Editing a minibinder against a ketosteroid isomerase-like enzyme

The target was a ketosteroid isomerase-like enzyme from Alphaproteobacteria, possibly a single domain of it: MRLIRRAALAALLALTGSCSAAPSATEAIERLAHDTYVAAINSNDADTLLADLTDDVVYQAPGAPEVVGKAAVGEWVRSYLATYRTKWEKTSLGFTVAGDWAFERYTYKVADTDKVTGTVITDVGKGINVFRKGKDGKWRVALDGWSSDRPVS

The starting binder was a 94-residue, three-helix design: SEEEEVRKLLEKLQKVVDETIEVNDVNMPQKPDIYEEYAKLVKELKKVVDKAIEVLDTATEEELEKIRKELEKLAAEIAKAKREMLRKIAERNQ

Backbone model:
């Protein structure tokens, strides 16, 4: 009994290390889904960004009608990245997993540098991401809805 | 009792193993080259822990020694695989 106790404790320490707890599955999904999408946006490569979206993705950008489906979102993304080098900083405020679905509240800061003029346009705001787990086990963005914190003049 | 204390520790280990498998299942489809060896070893540990809990009060001293040896071996292998996984994660983030 005493030797099994030592071996079991050694195995427990190997899994948890010196830290008090390992991350939960929800925290792992949040980190993976959030970080992959932010990295894909900041790649400034449309194919990389579109690879992280579901086929039925919806974008709801500030001051514009929603864009529905990966083809239409792809046109939107390519037009955006043709004009700007973009840099997004996103912060998760809450992340919930329900089966093959997840949703996230976030805040953002963005800086867009016009490729022709070099002018930098900034914004700050908030949004909601919805993620869906595909049959391949990968989590992709099914919805990105965001709005600016700046007053409409 | 000592047996009761060992059972509680094995049950805690079982819960941590199951939680670790859930996390690995999230990460494996995306980063199999980083997580594969660690995930394999944790699944092997699950089999040994589940067996240990099942037979703890009926096992012979020989069976308990076999379980102990397997737990000790997997603990060392998992510690090594976890260090390698964390090293790969740090390198990819750099």
């Amino acid at each position: 009994m005493r030797l099994i106790r030592r071996a079991a404790l050694a195995a427990l320490l190997a899994l948890t290390g010196s830290c008090s707890a390992a991350p939960s599955a929800t925290e792992a999904i949040e980190r993976l889904a959030h970080d992959t999408y932010v990295a894909a946006i900041n790649s400034n490569d449309a194919d990389t960004l579109l690879a992280d979206l579901t086929d039925d993705v919806v974008y709801q950008a500030p001051g514009a009608p929603e864009v529905v489906g990966k083809a239409a979102v792809g046109e939107w993304v390519r037009s955006y990245l043709a004009t700007y080098r973009t840099k997004w900083e996103k912060t998760s405020l809450g992340f919930t997993v329900a089966g093959d679905w997840a949703f996230e509240r976030y805040t953002y800061k963005v800086a867009d540098t016009d490729k022709v003029t070099g002018t930098v346009i900034t914004d700050v705001g908030k949004g909601i991401n919805v993620f869906r787990k595909g049959k391949d086990g990968k989590w992709r963005v099914a919805l990105d809805g965001w709005s600016s914190d700046r007053p409409v003049s | 009792s000592e047996e009761e204390e060992v059972r509680k520790l094995l049950e805690k280990l079982q819960k941590v193993v199951d939680e670790t498998i859930e996390v690995n299942d999230v990460n494996m489809p995306q980063k199999p080259d980083i997580y594969e060896e660690y995930a394999k070893l944790v699944k092997e540990l699950k089999k040994v822990v589940d067996k240990a809990i099942e037979v703890l009060d009926t096992a012979t001293e020989e069976e308990l020694e076999k379980i102990r040896k397997e737990l000790e071996k997997l603990a060392a292998e998992i510690a090594k695989a976890k260090r390698e996984m964390l090293r790969k994660i740090a390198e990819r983030n750099q």

The modelled site ran along the target's largely hydrophobic N-terminal segment, from Met1 to Leu15, and continued to a helical patch around Ala28, Ile29 and Leu32 and to nearby Gly137. All structures and binding effects here are computed predictions that would need testing at the bench. Each variant was built on, and compared with, the parent sequence, meaning the best design up to that point.

The first variant put isoleucine in place of binder Val6, Leu9 and Val26. Val6 had touched target Met1 and Arg5, Leu9 had touched Arg5, Ala8 and Leu9, and Val26 had rested on Ala28 and Ile29. Predicted association was on par with the parent sequence, so the edits were dropped. Ile6 kept the same partners, Ile9 lost Ala8 and Ile26 added Ala25, while binder Gln30 gained a hydrogen bond to the backbone of target Trp139. These modest aliphatic swaps may have roughly balanced out.

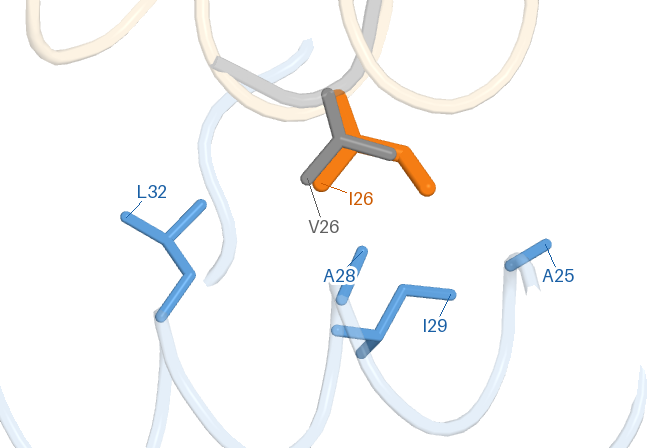
Isoleucine in place of binder Val26 near target Ala25, Ala28, Ile29 and Leu32, with the old side chain gray, the new one orange and target residues blue. Here and below, any dashes link polar atoms that lie close in one sampled model; some don't hold up in repeat predictions, and the text doesn't count them.

Next came lysine in place of Gln14, a first-helix residue with no persistent target contact. Introducing it sharply decreased predicted affinity, and the complex could not be modelled with confidence. The contacts offered no explanation.

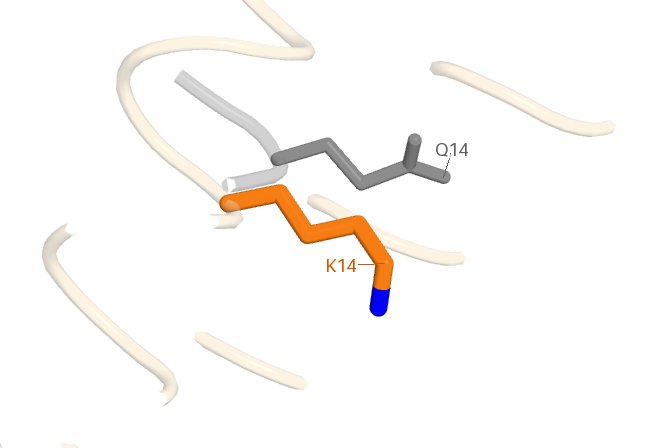
Lysine in place of binder Gln14, with no target residue close enough to show.

Another variant had isoleucine in place of Glu3, which lay against target Met1 near the start of the first helix. The prediction: a worse binder, with no reliable placement on the target. A greasy, beta-branched side chain may suit this helix end less well than a flexible, charged one.

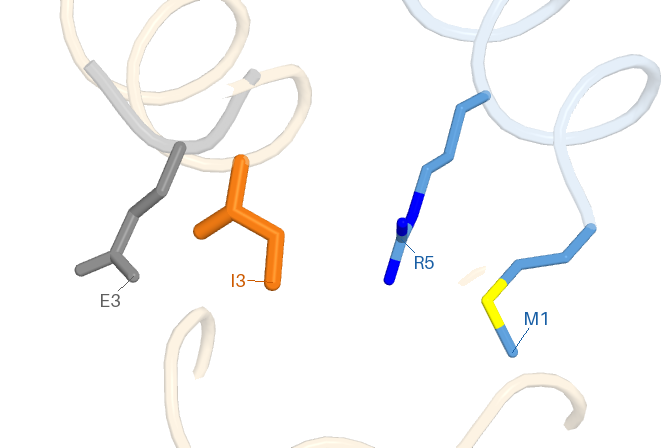
Isoleucine in place of binder Glu3, beside target Met1 and Arg5.

Tyrosine in place of Glu2, leucine in place of Lys12 and tryptophan in place of Val42 were tried together. Glu2 had touched target Met1 and hydrogen-bonded to the Arg2 backbone, Lys12 had lain along Leu12, and Val42 had grazed Leu15. With these edits, predicted binding appeared greatly diminished, and no dependable pose emerged. Lost charges or added bulk could have been responsible, but no single edit could be blamed.

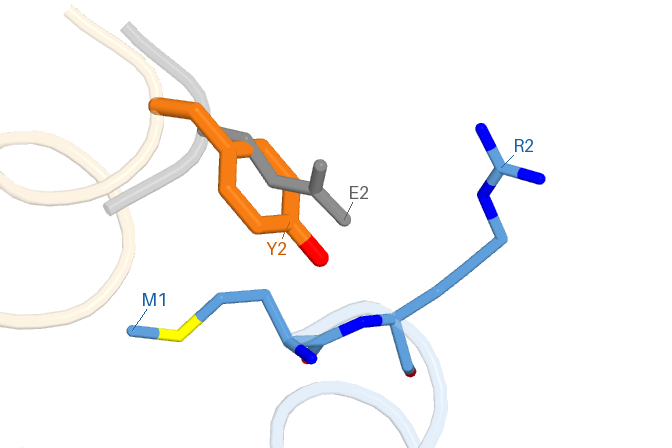
Tyrosine in place of binder Glu2, overlaid on the parent pose near target Met1 and Arg2.

The next edit was phenylalanine in place of Leu45, a second-helix residue nestled against target Ala11 and Leu15. The model strongly disfavored association relative to the parent sequence and found no convincing arrangement. A rigid aromatic ring probably fitted poorly where the helices approached each other closely.

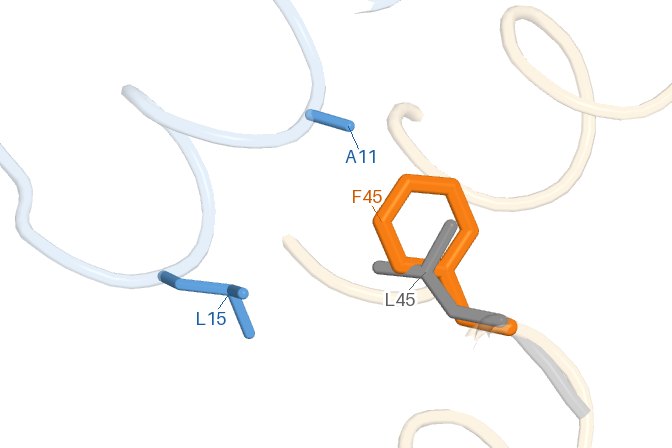
Phenylalanine in place of binder Leu45, overlaid on the parent pose near target Ala11 and Leu15.

Position 3 was revisited with lysine in place of Glu3, the neighbor of target Met1. This left predicted affinity essentially unchanged, and the parent sequence stayed. Lysine touched Met1 too. Taken with the isoleucine result, that suggested a long, flexible, polar side chain mattered more here than the sign of its charge.

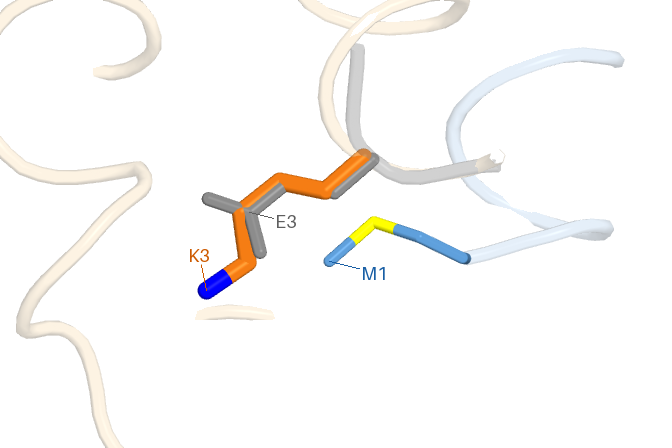
Lysine in place of binder Glu3, beside target Met1.

Then came tryptophan in place of Val17, a first-helix residue that only brushed target Leu15. The computed result: a much worse binder, whose position on the target was uncertain. Valine's light contact apparently did not mean there was room for an indole, which may have crowded the interface or the binder's own helices.

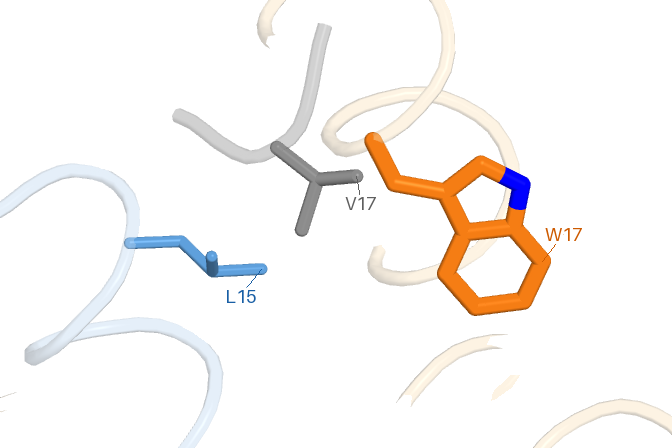
Tryptophan in place of binder Val17, near target Leu15.

Isoleucine in place of Val6, which contacted target Met1 and Arg5, was then tested alone. Modelled binding appeared unaffected, and the edit was not kept. Ile6 held both partners, though the binder's Glu2 hydrogen bond and its contacts through Glu3 and Tyr38 disappeared. The extra carbon seemed tolerable without offering a net benefit.

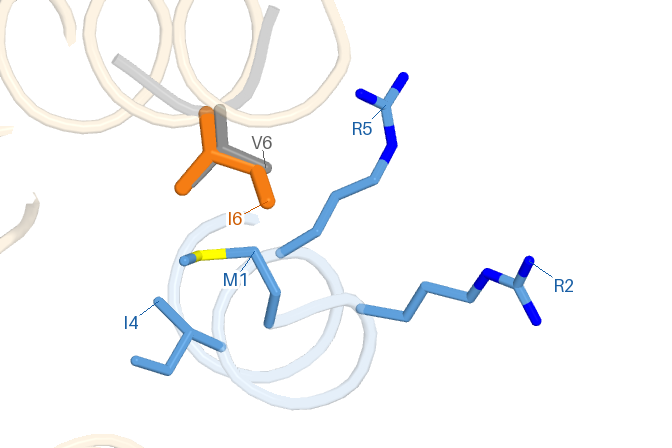
Isoleucine in place of binder Val6, with target Met1, Arg2, Ile4 and Arg5.

Another variant carried valine in place of Leu56, which touched target Met1 from the second helix. Its predicted association matched that of the parent sequence, which was retained. Valine still reached Met1, perhaps because a chain terminus can adjust to a shorter partner.

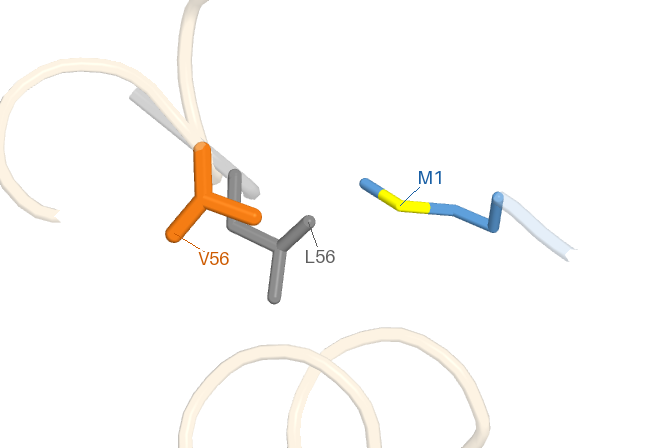
Valine in place of binder Leu56, beside target Met1.

The following variant combined isoleucine in place of Leu9, tyrosine in place of Gln30 and glutamine in place of Arg68. Leu9 had contacted target Arg5, Ala8 and Leu9, Gln30 had touched Leu32, and Arg68, in the third helix, had lain against Leu3 and Ile4. Introducing these edits increased predicted affinity, and this became the parent sequence.

The pose shifted, with Ile9 now meeting target Arg6 and Leu9, and binder Glu2 and Glu3 losing their hold on the target's N-terminus. Tyr30 spread across Leu32, Thr36 and Lys138 and hydrogen-bonded to the Trp139 backbone. Gln68 kept Leu3 and Ile4 and added a hydrogen bond to the Arg5 backbone. The ring's broader coverage may have helped, as may removing a positive charge near the target's arginines, but the contributions could not be separated.

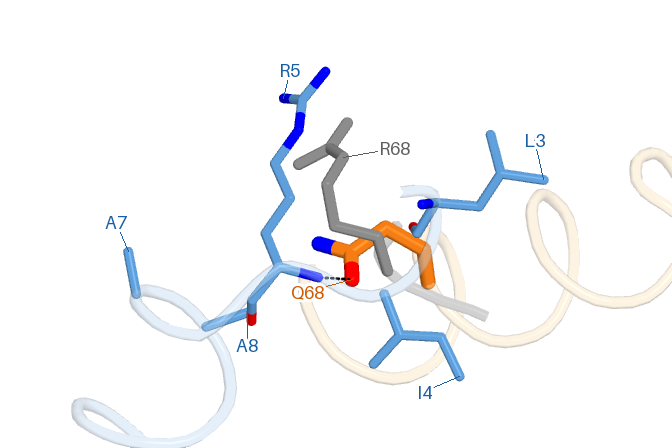
Glutamine in place of binder Arg68, with target Leu3, Ile4, Arg5, Ala7 and Ala8.

On that background came lysine in place of both Glu11 and Pro29, plus leucine in place of Ile34. Only Pro29 had consistently touched the target, at Gly137 and Lys138. The prediction: a far worse binder, lacking a trustworthy pose. Losing proline's rigidity or bringing a positive charge toward target Lys138 might have hurt, although the other edits could also have mattered.

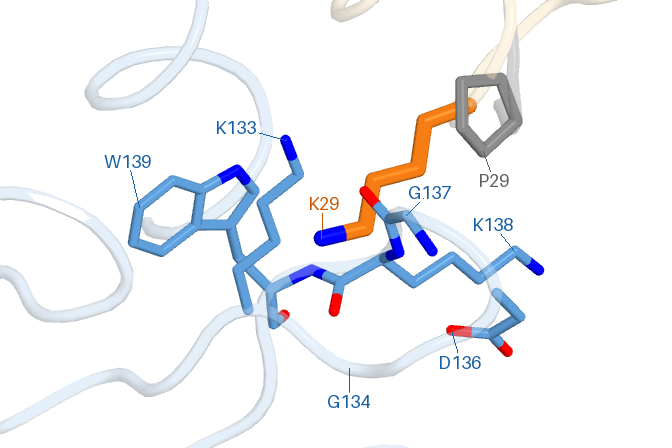
Lysine in place of binder Pro29, overlaid on the parent pose near target Asp136, Gly137, Lys138 and Trp139.

A further variant had lysine in place of Asn27, which lightly touched target Ala28, Arg31 and Leu32. In its presence, computed binding appeared severely diminished, with no well-defined complex. Repulsion from Arg31 was one plausible cause, and loss of a local shape supported by asparagine was another.

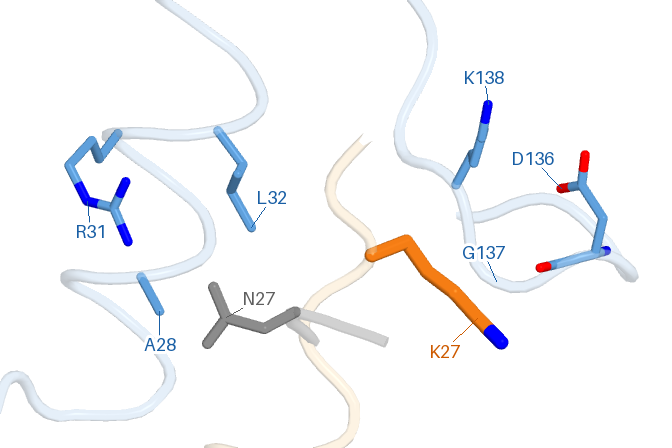
Lysine in place of binder Asn27, overlaid on the parent pose near target Ala28, Arg31 and Leu32.

Next was glutamate in place of Asp33, a second-helix residue without a lasting target contact. Predicted association was favored over the parent sequence, and the edit was carried forward. Glu33 made no steady contact either, so the interface did not explain the gain. Glutamate's greater helix propensity may have helped the binder hold its shape.

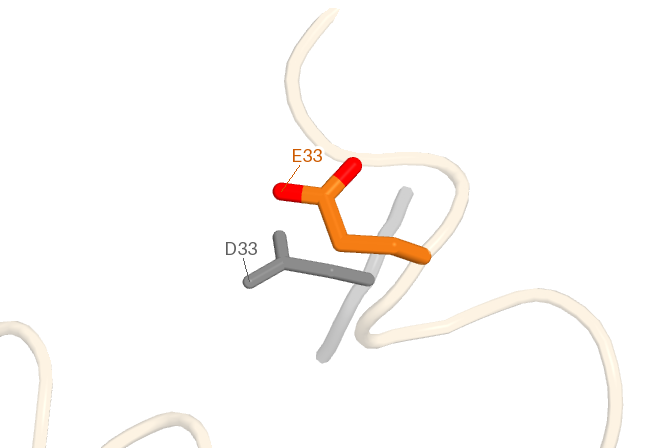
Glutamate in place of binder Asp33, with no target residue within drawing range.

Isoleucine in place of Val26, which sat on target Ala28 and Ile29, then returned as a lone edit. It greatly decreased predicted affinity. Ile26 again added Ala25, but the pose moved: binder Leu64 lost target Ile4, Gln68 lost Leu3, and Lys82 lost its hydrogen bond to the Leu15 backbone. Because Ile26 had been tolerated in the first variant, its cost probably depended on the surrounding sequence and pose.

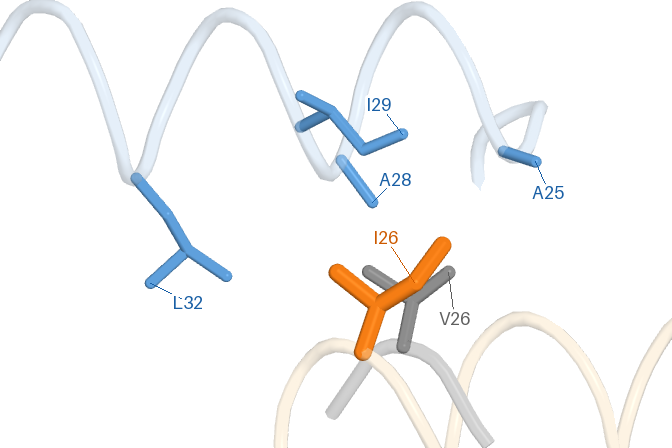
Isoleucine in place of binder Val26, with target Ala25, Ala28, Ile29 and Leu32.

Another variant put aspartate in place of Glu2 and Glu5, and alanine in place of Leu13. Glu2 had skimmed target Met1 and Arg2, Glu5 had skimmed Arg6, and Leu13 had pressed against the target's Leu12 and Leu13. The predicted outcome: no real change in binding, so the parent sequence stood. Both aspartates formed salt bridges with target Arg5, while Ala13 only grazed Leu12. Better charge pairing may have offset the lost hydrophobic contact.

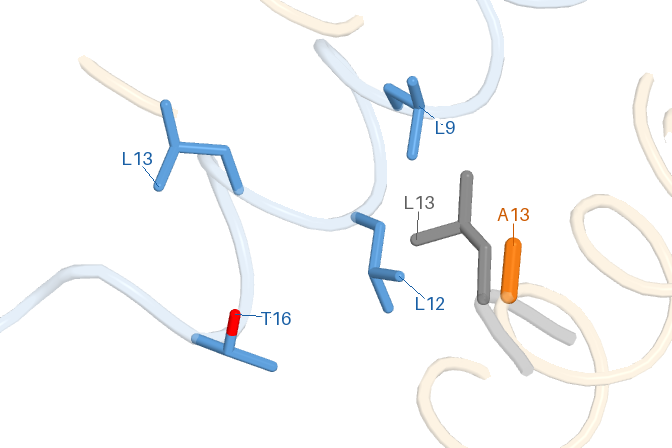
Alanine in place of binder Leu13, with target Leu9, Leu12, Leu13 and Thr16.

Then came aspartate in place of Glu22, a first-helix residue in marginal contact with target Ala25. Modelled binding appeared much weaker, and the binder could not be placed reliably. So faint a contact hardly accounted for this, though aspartate may have destabilized the helix.

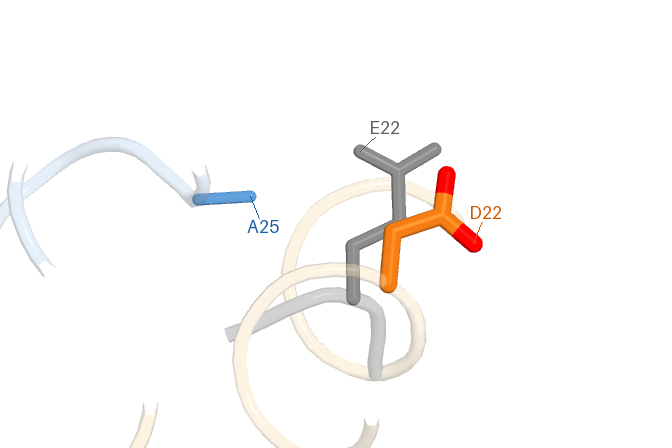
Aspartate in place of binder Glu22, overlaid on the parent pose near target Ala25.

Position 45 was revisited with methionine in place of Leu45, which in the current pose touched target Leu12. Association was predicted to be favored over the parent sequence, and the edit was kept. Met45 settled against target Ala11, and binder Val42 gained contact with Leu15. A flexible, unbranched chain could probably adapt to this space better than leucine or phenylalanine.

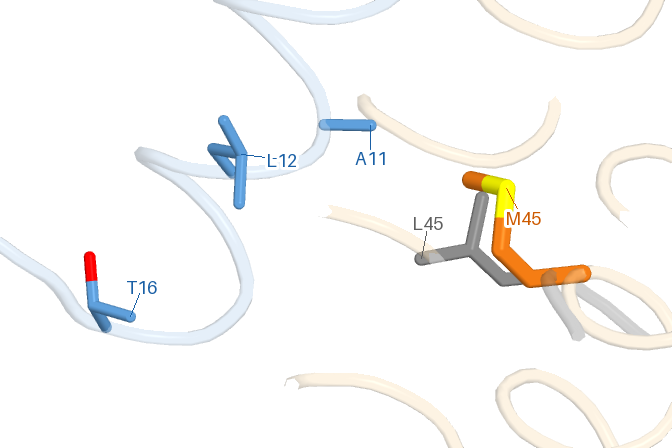
Methionine in place of binder Leu45, with target Ala11, Leu12 and Thr16.

That variant was the best overall, with a confidently modelled interface and far better predicted binding than the start. It carried Ile9, Tyr30, Glu33, Met45 and Gln68: SEEEEVRKILEKLQKVVDETIEVNDVNMPYKPEIYEEYAKLVKEMKKVVDKAIEVLDTATEEELEKIQKELEKLAAEIAKAKREMLRKIAERNQ

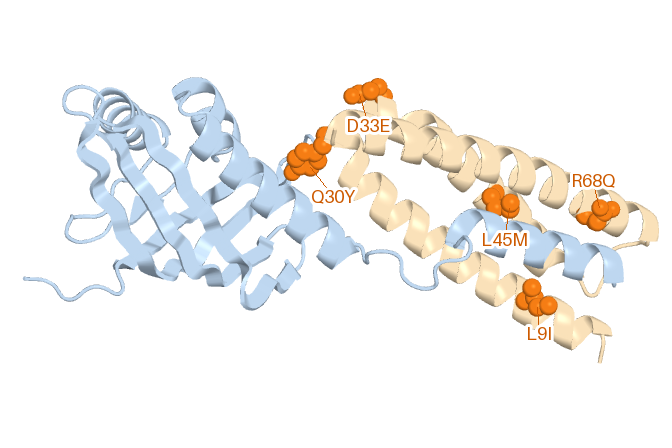
The final complex, with the target pale blue, the binder pale orange and side chains that differ from the start shown as orange spheres.

For this target, the predictions favored a mostly aliphatic cradle around the N-terminal helix. Binder Val6, Ile9, Leu13 and Val16 lined one side, with Leu64, Leu71, Ala75 and Ile78 on another and flexible Met45 against target Ala11. Polar groups secured the ends, with binder Glu2 and Lys82 hydrogen-bonding to the backbones of target Arg2 and Leu15, and Glu5 pairing with Arg5. Neutral Gln68 lay against target Leu3 and Ile4. At the second patch, the models favored compact Val26 on target Ala28 and Ile29, Pro29 beside Gly137, and aromatic Tyr30 reaching Leu32 and the Trp139 backbone, although Ile9, Tyr30 and Gln68 only ever helped as a set.

The predictions argued against aromatic bulk at binder positions 17 and 45, isoleucine at 3, lysine at 14 or 27, and isoleucine at 26 in the later background. They also preferred glutamate to aspartate at 22 and 33, so even positions with little or no target contact deserved care.